# Reshaping a nanobody against a Vibrio leucine-rich repeat protein

The starting design is a 115-residue nanobody set against loops of its target, a BspA family leucine-rich repeat surface protein from Vibrio.

Target sequence: ISAWNMSNAQTVMNMFAGARKFNQNISAWNMSNVNHFGNMFQETLAFNQDISGWDMSSGQNFSGMFQNAYAFNQDISAWNVSSGIYFNNMFKAANAFNQDISSWDVAAAASWYDFNFASSLASENIPAKFR

Starting nanobody: QVQLQESGGGLVQPGGSLRLSCAASGSISSYRDFGWYRQPPGKQREWVATILSDGDTAYADSVKGRFAISRDNAKNTVYLQMNDLKPEDTAVYYCNALGGSEGSWGQGTQVTVSS

The predicted pose of the binder on its target:
């Protein structure tokens, strides 16, 4: 599915939710028009592809995007999440994830409960607003 | 809530094998997830493997193909079979039902891989 044209997509909510074995290379997907990433990789036990190059600047809803995404640990610190409003559960139970995302611009965020609950993501590595 | 106790660690040469056990004080059949974590010398605790109640497993890339997690609900025990051990596997190993900073941690069992 690496060659899928995503340039017109506005939502990927639940796209791979529960896809426990999914780990295909989707790094080349054009995500620049996507607003809703809710639960996109929820319960993806194997996914760990490098999506650091995705343009996240239109993203508004990141709720649960990596909830229970056990293997994911790519450096996404450079993502532009400044349009983000909902961050609830984004890394909840993300067993492997511990990248320094403390520099993310989250000024627009309205909610972030359980952002890193039960994950390996340390408090010093999350945006100060969420601590 | 259950209490967890790790055992089975020791000193082993590179290429060797060890089997770790995580014994629970009560029934584990209702818990969805059990995981193994490890803390290498001077480093933060890191995730190693998880087993779900339906038997599905997940592994960190560094141990995939060498380690196997299993659970025996009748014995209330979770196991980690570690094969082809390498010096970088040296750590205190912990099991946990909730994961991350929120879980109830046991005392851990030391694994040392050295020639």
């Amino acid at each position: 599915i690496s060659a899928w044209n995503m340039s017109n997509a506005q939502t990927v909510m639940n796209m791979f939710a529960g896809a426990r074995k999914f780990n295909q290379n989707i790094s080349a997907w054009n995500m620049s028009n996507v607003n809703h990433f809710g639960n996109m990789f929820q319960e993806t036990l194997a996914f760990n592809q490098d999506i650091s190059g995705w343009d996240m600047s239109s993203g508004q809803n990141f709720s649960g995007m990596f909830q229970n995404a056990y293997a994911f640990n790519q450096d996404i610190s450079a993502w532009n999440v400044s349009s983000g409003i909902y961050f609830n559960n984004m890394f909840k139970a993300a067993n492997a994830f511990n990248q320094d995302i403390s520099s993310w611009d989250v000024a627009a965020a309205a909610s972030w409960y359980d952002f890193n609950f039960a994950s390996s993501l340390a408090s010093e590595n999350i945006p100060a607003k969420f601590r | 809530q259950v209490q967890l106790q790790e055992s089975g660690g020791g000193l082993v040469q590179p290429g060797g094998s060890l089997r770790l056990s995580c014994a629970a004080s009560g029934s584990i059949s209702s818990y969805r997830d059990f995981g193994w974590y490890r803390q290498p010398p001077g480093k933060q605790r890191e995730w190693v493997a998880t087993i779900l109640s339906d038997g599905d497993t997940a592994y960190a890339d560094s141990v995939k193909g060498r380690f196997a997690i299993s659970r025996d609900n009748a014995k209330n025990t979770v196991y980690l079979q570690m094969n082809d051990l390498k010096p970088e596997d040296t750590a205190v190993y912990y099991c946990n039902a909730l994961g991350g900073s929120e879980g109830s941690w046991g005392q851990g069992t030391q694994v040392t891989v050295s020639s």

Every structure and binding verdict here comes from computation rather than experiment. Numbering is sequential along each chain, not by antibody convention, and residues belong to the binder unless marked as the target's.

Asp33 in CDR1, framework Trp47, and Thr50, Leu52 and Ala58 in CDR2 gather around target Tyr70. Asp54 and Asp56 form salt bridges with target Arg20, while Arg32 pairs with target Glu43. In CDR3, Glu102 rests against target Phe117 and Ala118.

## 1. The CDR3 glycines

What do G99S, G100E and G103N do together? They are predicted to improve binding. Ser99 and Glu100 make no lasting contact, but Asn103 meets target Phe117 and Tyr37 gains a hydrogen bond to target Asn95. Replacing glycines may stiffen the loop, though no substitution can be credited alone. This variant becomes the parent sequence.

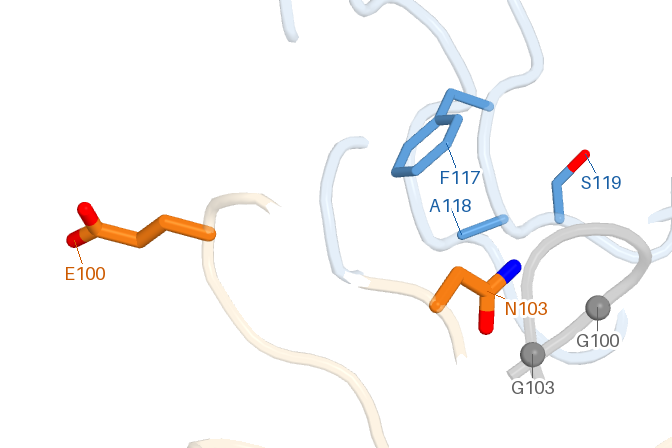
G103N and G100E near target Phe117, Ala118 and Ser119, with old side chains gray, new ones orange and target residues blue. Here and below, any dashes link polar atoms that lie close in one sampled model; the text goes by what most predictions agree on, which may be fewer bonds.

## 2. Positions 33, 50 and 52

How do D33F, T50N and L52F fare? The predicted effect is strongly negative. All three original residues touch target Tyr70, and the variant cannot be placed reliably. Crowding by the new rings is one possible cause.

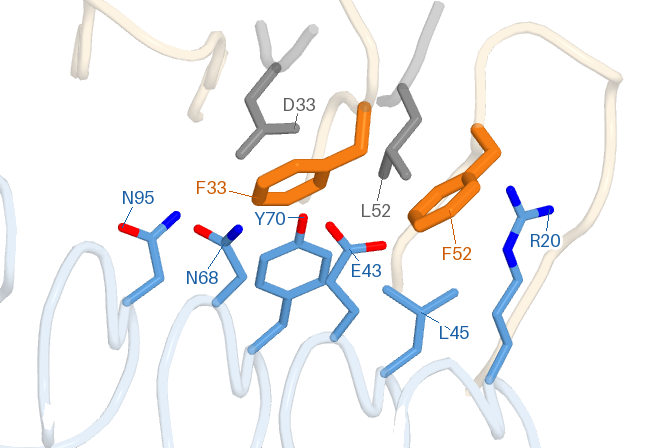
L52F and D33F near target Leu45 and Tyr70.

## 3. Smaller polar side chains

What follows from R32N, T50S and L98T? Predicted binding is about the same, so the parent sequence stays. Ser50 preserves threonine's hydroxyl and its hydrogen bond to target Asn95. Asn32 loses the salt bridge to target Glu43 and Thr98 only grazes target Ala118, but a new backbone hydrogen bond from Glu100 to target Lys92 may compensate.

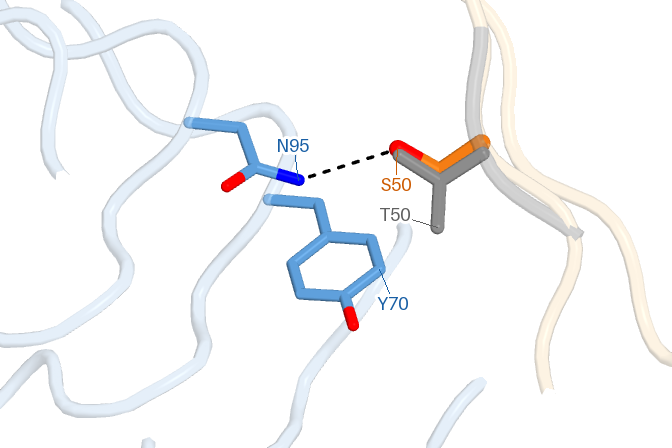
T50S beside target Tyr70 and Asn95.

## 4. Leucine at 50

Does T50L suit CDR2? It is predicted to impair binding severely, and no dependable pose emerges. Leucine is bulkier than threonine or serine and lacks their hydroxyl, so it probably fits poorly beside target Tyr70 and Asn95.

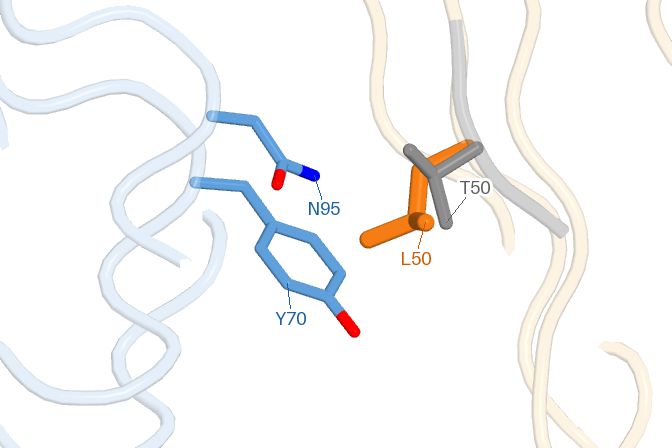
T50L laid onto the earlier design's pose, beside target Tyr70 and Asn95.

## 5. Rearranging the acids

What about D33E, L52D and D54Q? By the model, this variant is far less likely to bind, and its placement is uncertain. Plausibly, Asp52 puts charge against hydrophobic target Leu45, while neutral Gln54 cannot keep the salt bridge to target Arg20.

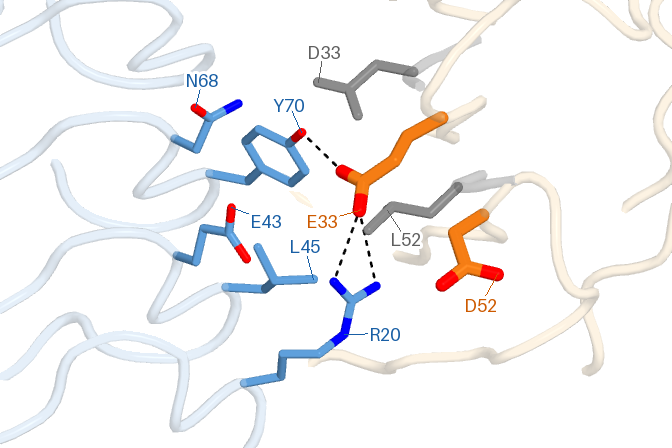
D33E and L52D near target Arg20, Leu45 and Tyr70.

## 6. Isoleucine at 32

What does R32I do in CDR1? The modelled interaction gets weaker. Isoleucine removes a like charge near target Arg20, but gives up the salt bridge to target Glu43 and finds no replacement. That loss may matter, although variant 3 tolerates it alongside other substitutions.

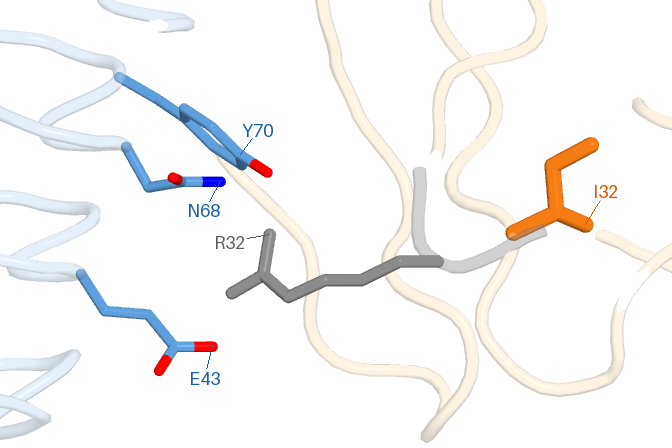
R32I near target Glu43, Asn68 and Tyr70.

## 7. Alanine at 33

And D33A, next door? It is predicted to strengthen binding, and joins the parent sequence. Alanine still touches target Tyr70 but cannot hydrogen-bond to it. The nanobody shifts, bringing hydrogen bonds from framework Gln44 to target Asn73 and the target Asn98 backbone, and from Arg45 to target Ser120. The gain may come from this repositioning.

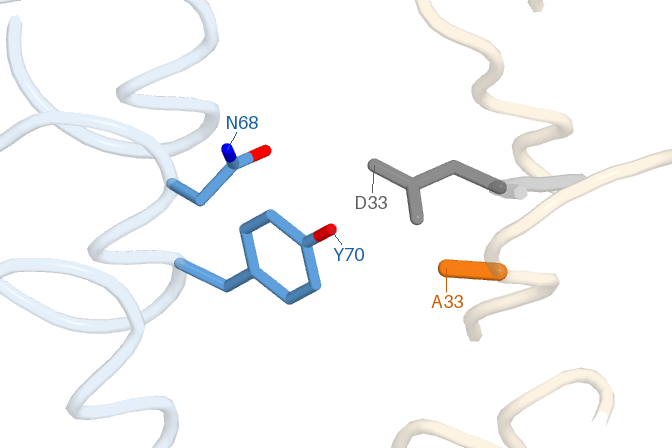
D33A beside target Asn68 and Tyr70.

## 8. Positions 50, 98 and 100

How does the design take T50I, L98Y and E100Q? Predicted binding weakens sharply. Ile50 keeps contact with target Leu45 and Tyr70, Tyr98 hydrogen-bonds to target Asn68, and Gln100 remains peripheral. However, both position 98 and Trp47 come off target Tyr70, which may outweigh the new bond.

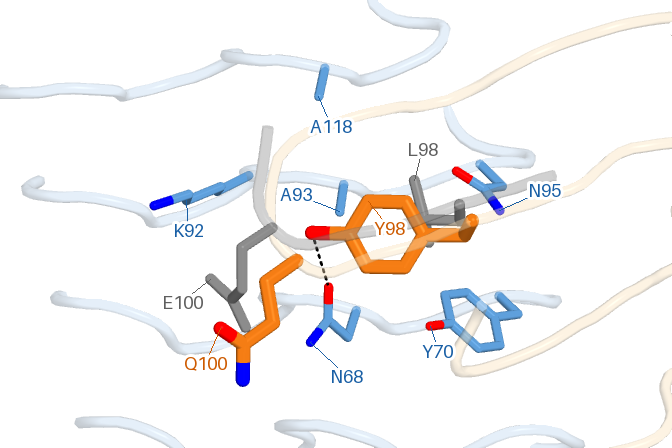
L98Y and E100Q near target Asn68, Lys92 and Ala93.

## 9. Arginine at 101

What does S101R bring to CDR3? It is predicted to impair binding greatly. Both side chains merely brush target Phe117, so local contacts do not explain this. Elsewhere, the losses include a salt bridge between Asp56 and target Lys21.

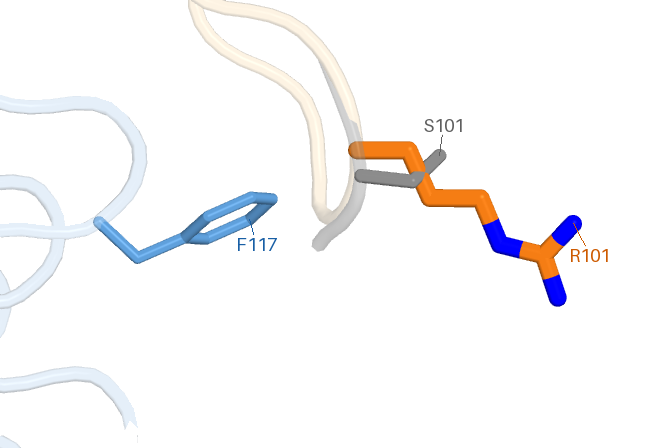
S101R beside target Phe117.

## 10. Tyrosine at 96

Does N96Y suit the base of CDR3? The predicted effect is heavily negative. Binder Asn96 hydrogen-bonds to target Asn95 in the parent sequence, whereas the variant finds no convincing pose. The ring may be too large here.

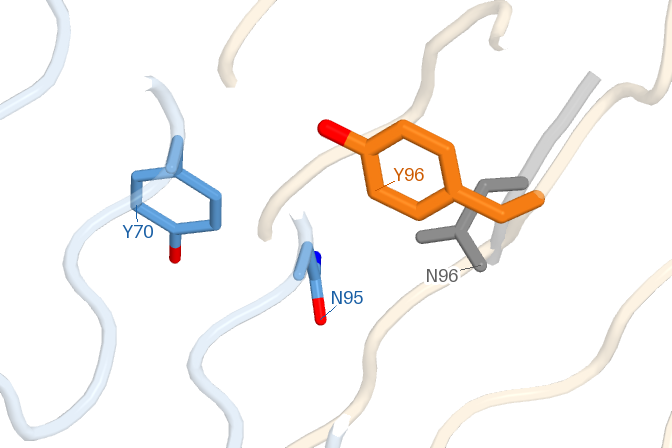
N96Y near target Tyr70 and Asn95.

## 11. Tyrosine at 52

What happens with L52Y in CDR2? The modelled interaction gets much weaker. Tyrosine retains leucine's contacts with target Arg20 and Leu45 and adds a hydrogen bond to target Glu43. Yet Ala33 leaves target Tyr70 and Leu98 leaves target Ala93, suggesting that the ring disturbs the wider fit.

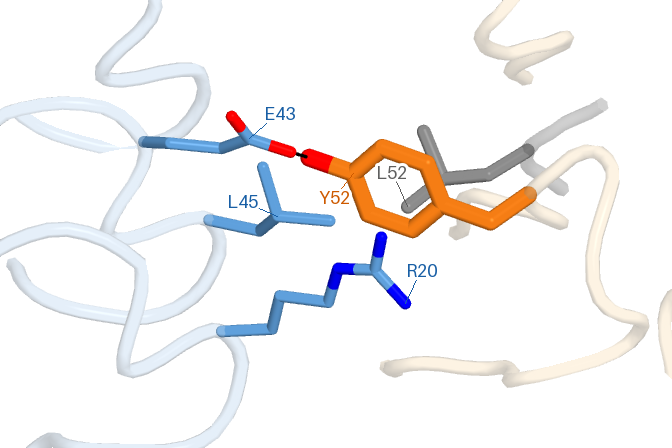
L52Y among target Arg20, Glu43 and Leu45.

## 12. Arginine at 98

How does L98R perform in CDR3? Predicted binding is essentially unchanged, and the variant is set aside. Arginine trades contact with target Tyr70 for hydrogen bonds to target Asn95 and the target Ala118 backbone. The pose shifts and Gln44 loses the bonds gained in variant 7, perhaps cancelling the benefit.

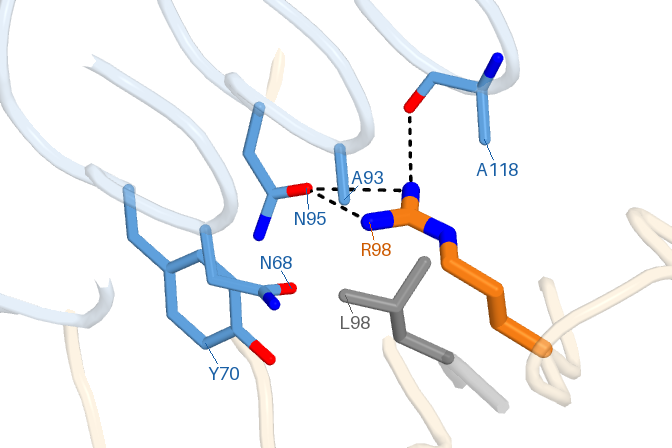
L98R near target Ala93, Asn95 and Ala118.

## 13. Positions 32, 34 and 57

What comes of R32Q, F34M and T57A? The model makes binding far less likely. Gln32 exchanges the salt bridge to target Glu43 for a hydrogen bond to target Asn68. Positions 34 and 57 have little or no target contact either way, though replacing Phe34 could disturb the nanobody's core.

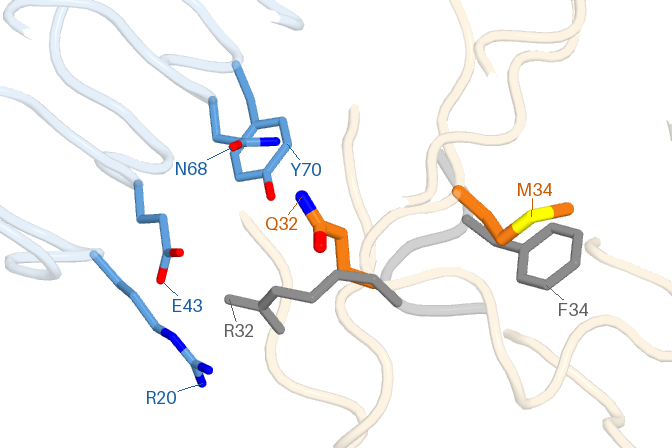
R32Q and F34M with target Glu43 and Asn68.

## 14. Positions 50, 57 and 96

Where do T50W, T57D and N96T lead? They are predicted to weaken binding greatly. Trp50 reaches target Arg20 and the Asp57 backbone bonds to target Lys21, but Thr96 loses the hydrogen bond to target Asn95. Ala33 and Trp47 also part from target Tyr70, possibly displaced by the new bulk.

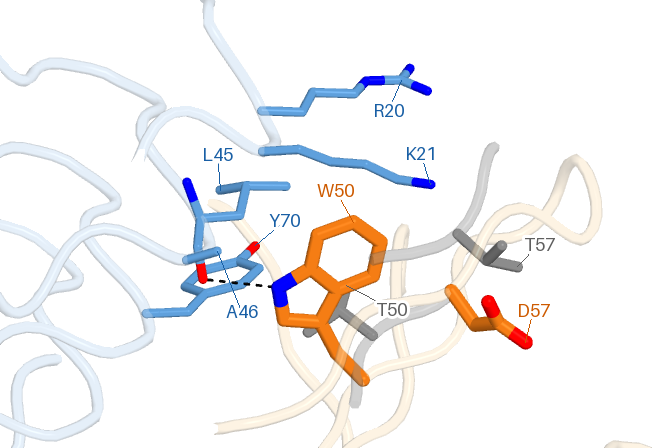
T50W and T57D near target Arg20, Lys21, Leu45 and Tyr70.

## 15. Positions 33, 53 and 98

What if A33D, S53Y and L98R come together? The modelled interaction gets stronger, making this the parent sequence. In a shifted pose, Asp33 regains its hydrogen bond to target Tyr70, Arg98 bonds to target Asn95 and the target Ala118 backbone, and Tyr53 skims target Arg20. Since L98R alone is neutral and Ala33 is favored earlier, the substitutions may depend on one another, though S53Y is never tested alone.

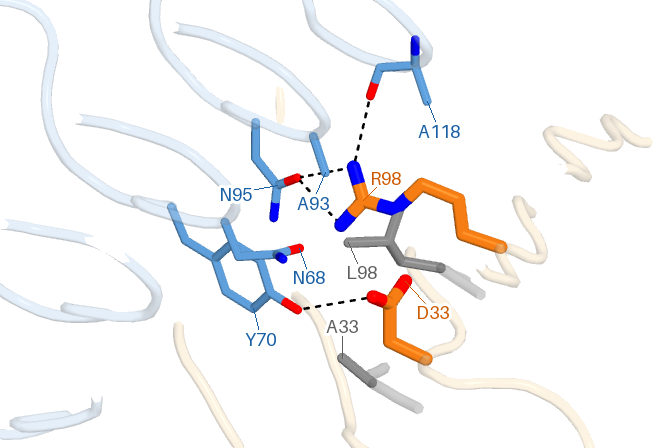
L98R and A33D near target Tyr70, Asn95 and Ala118.

## 16. Positions 56, 101 and 103

Do D56E, S101Y and N103L make a difference? Their predicted effect is negative. The longer Glu56 moves its salt bridge from target Arg20 to target Lys21, Tyr101 finds no stable partner, and Leu103 keeps contact with target Ala118. Glu100 also loses its salt bridge to target Lys92, so altered charge pairing may contribute.

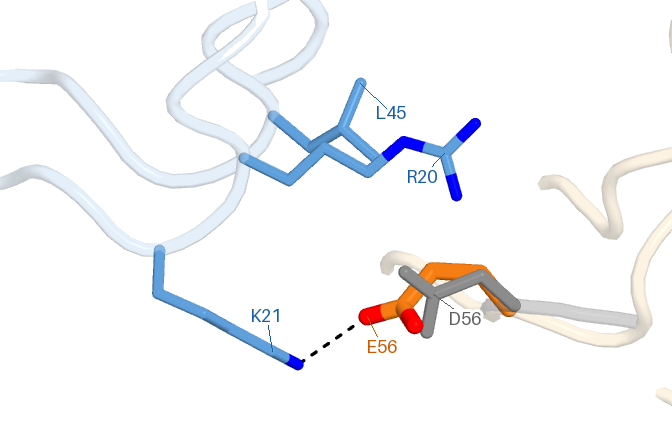
D56E near target Arg20, Lys21 and Leu45.

## 17. Positions 32, 33 and 101

How about R32I, D33S and S101D? Predicted binding falls steeply. Ile32 abandons target Glu43 and Asn68, Ser33 loses the hydrogen bond to target Tyr70, and Asp101 stays marginal. The CDR1 losses are a likely cause, consistent with variant 6.

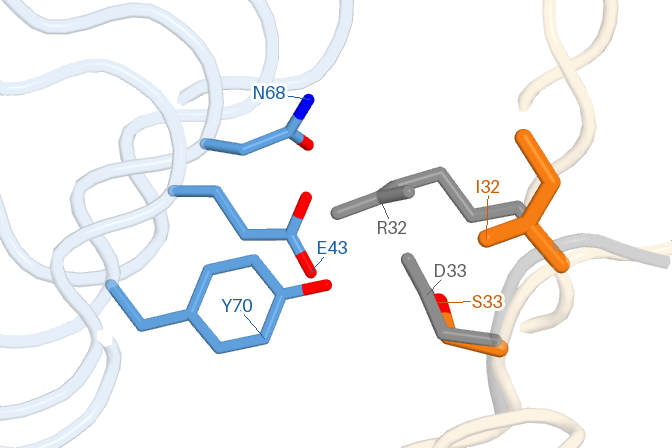
R32I and D33S near target Glu43, Asn68 and Tyr70.

## 18. Valine at 98

What does R98V change? It is predicted to impair binding. Valine still touches target Ala118 but lacks arginine's reach and side-chain hydrogen bonds, which suggests that these matter in this parent sequence.

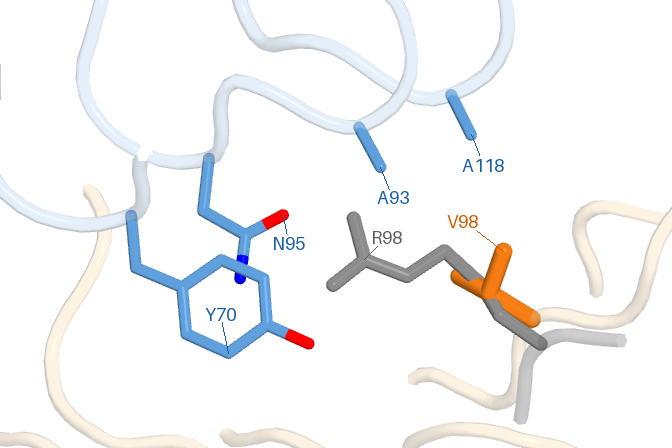
R98V near target Ala93, Asn95 and Ala118.

## The resulting design

Variant 15 is the best overall, with far stronger predicted binding than the start and a confidently modelled interface. It carries S53Y, L98R, G99S, G100E and G103N, with position 33 back to aspartate.

Final sequence: QVQLQESGGGLVQPGGSLRLSCAASGSISSYRDFGWYRQPPGKQREWVATILYDGDTAYADSVKGRFAISRDNAKNTVYLQMNDLKPEDTAVYYCNARSESENSWGQGTQVTVSS

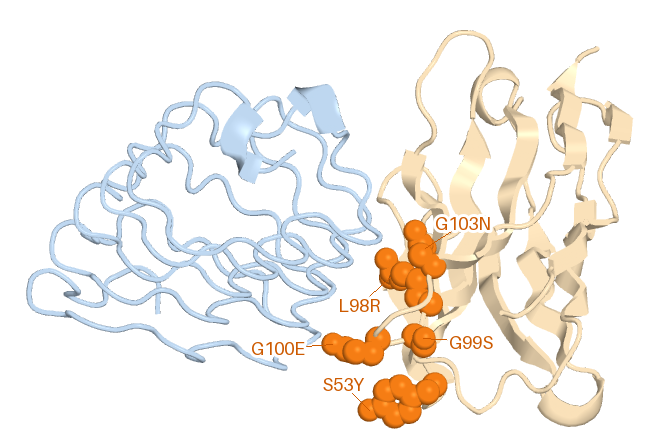
The final complex, with the target pale blue, the binder pale orange and side chains that differ from the start as orange spheres.

## What this target wants

The predictions favor close packing around target Leu45 and Tyr70, supplied by Trp47, Leu52, Ala58 and a small hydroxyl-bearing residue at 50. Position 33 takes aspartate or alanine, depending on its companions.

Around that center, they favor complementary charges: Arg32 for target Glu43, Asp54 and Asp56 for target Arg20, and Glu100 for target Lys92. Target Asn95 draws hydrogen bonds from Tyr37, Thr50 and, in the final setting, Arg98.

The model argues against larger hydrophobic residues at 50, tyrosine at 52 or 96, isoleucine at 32, valine at 98 and arginine at 101. Added bulk that wins a local hydrogen bond while pulling neighbors off target Tyr70 tends to be a poor trade.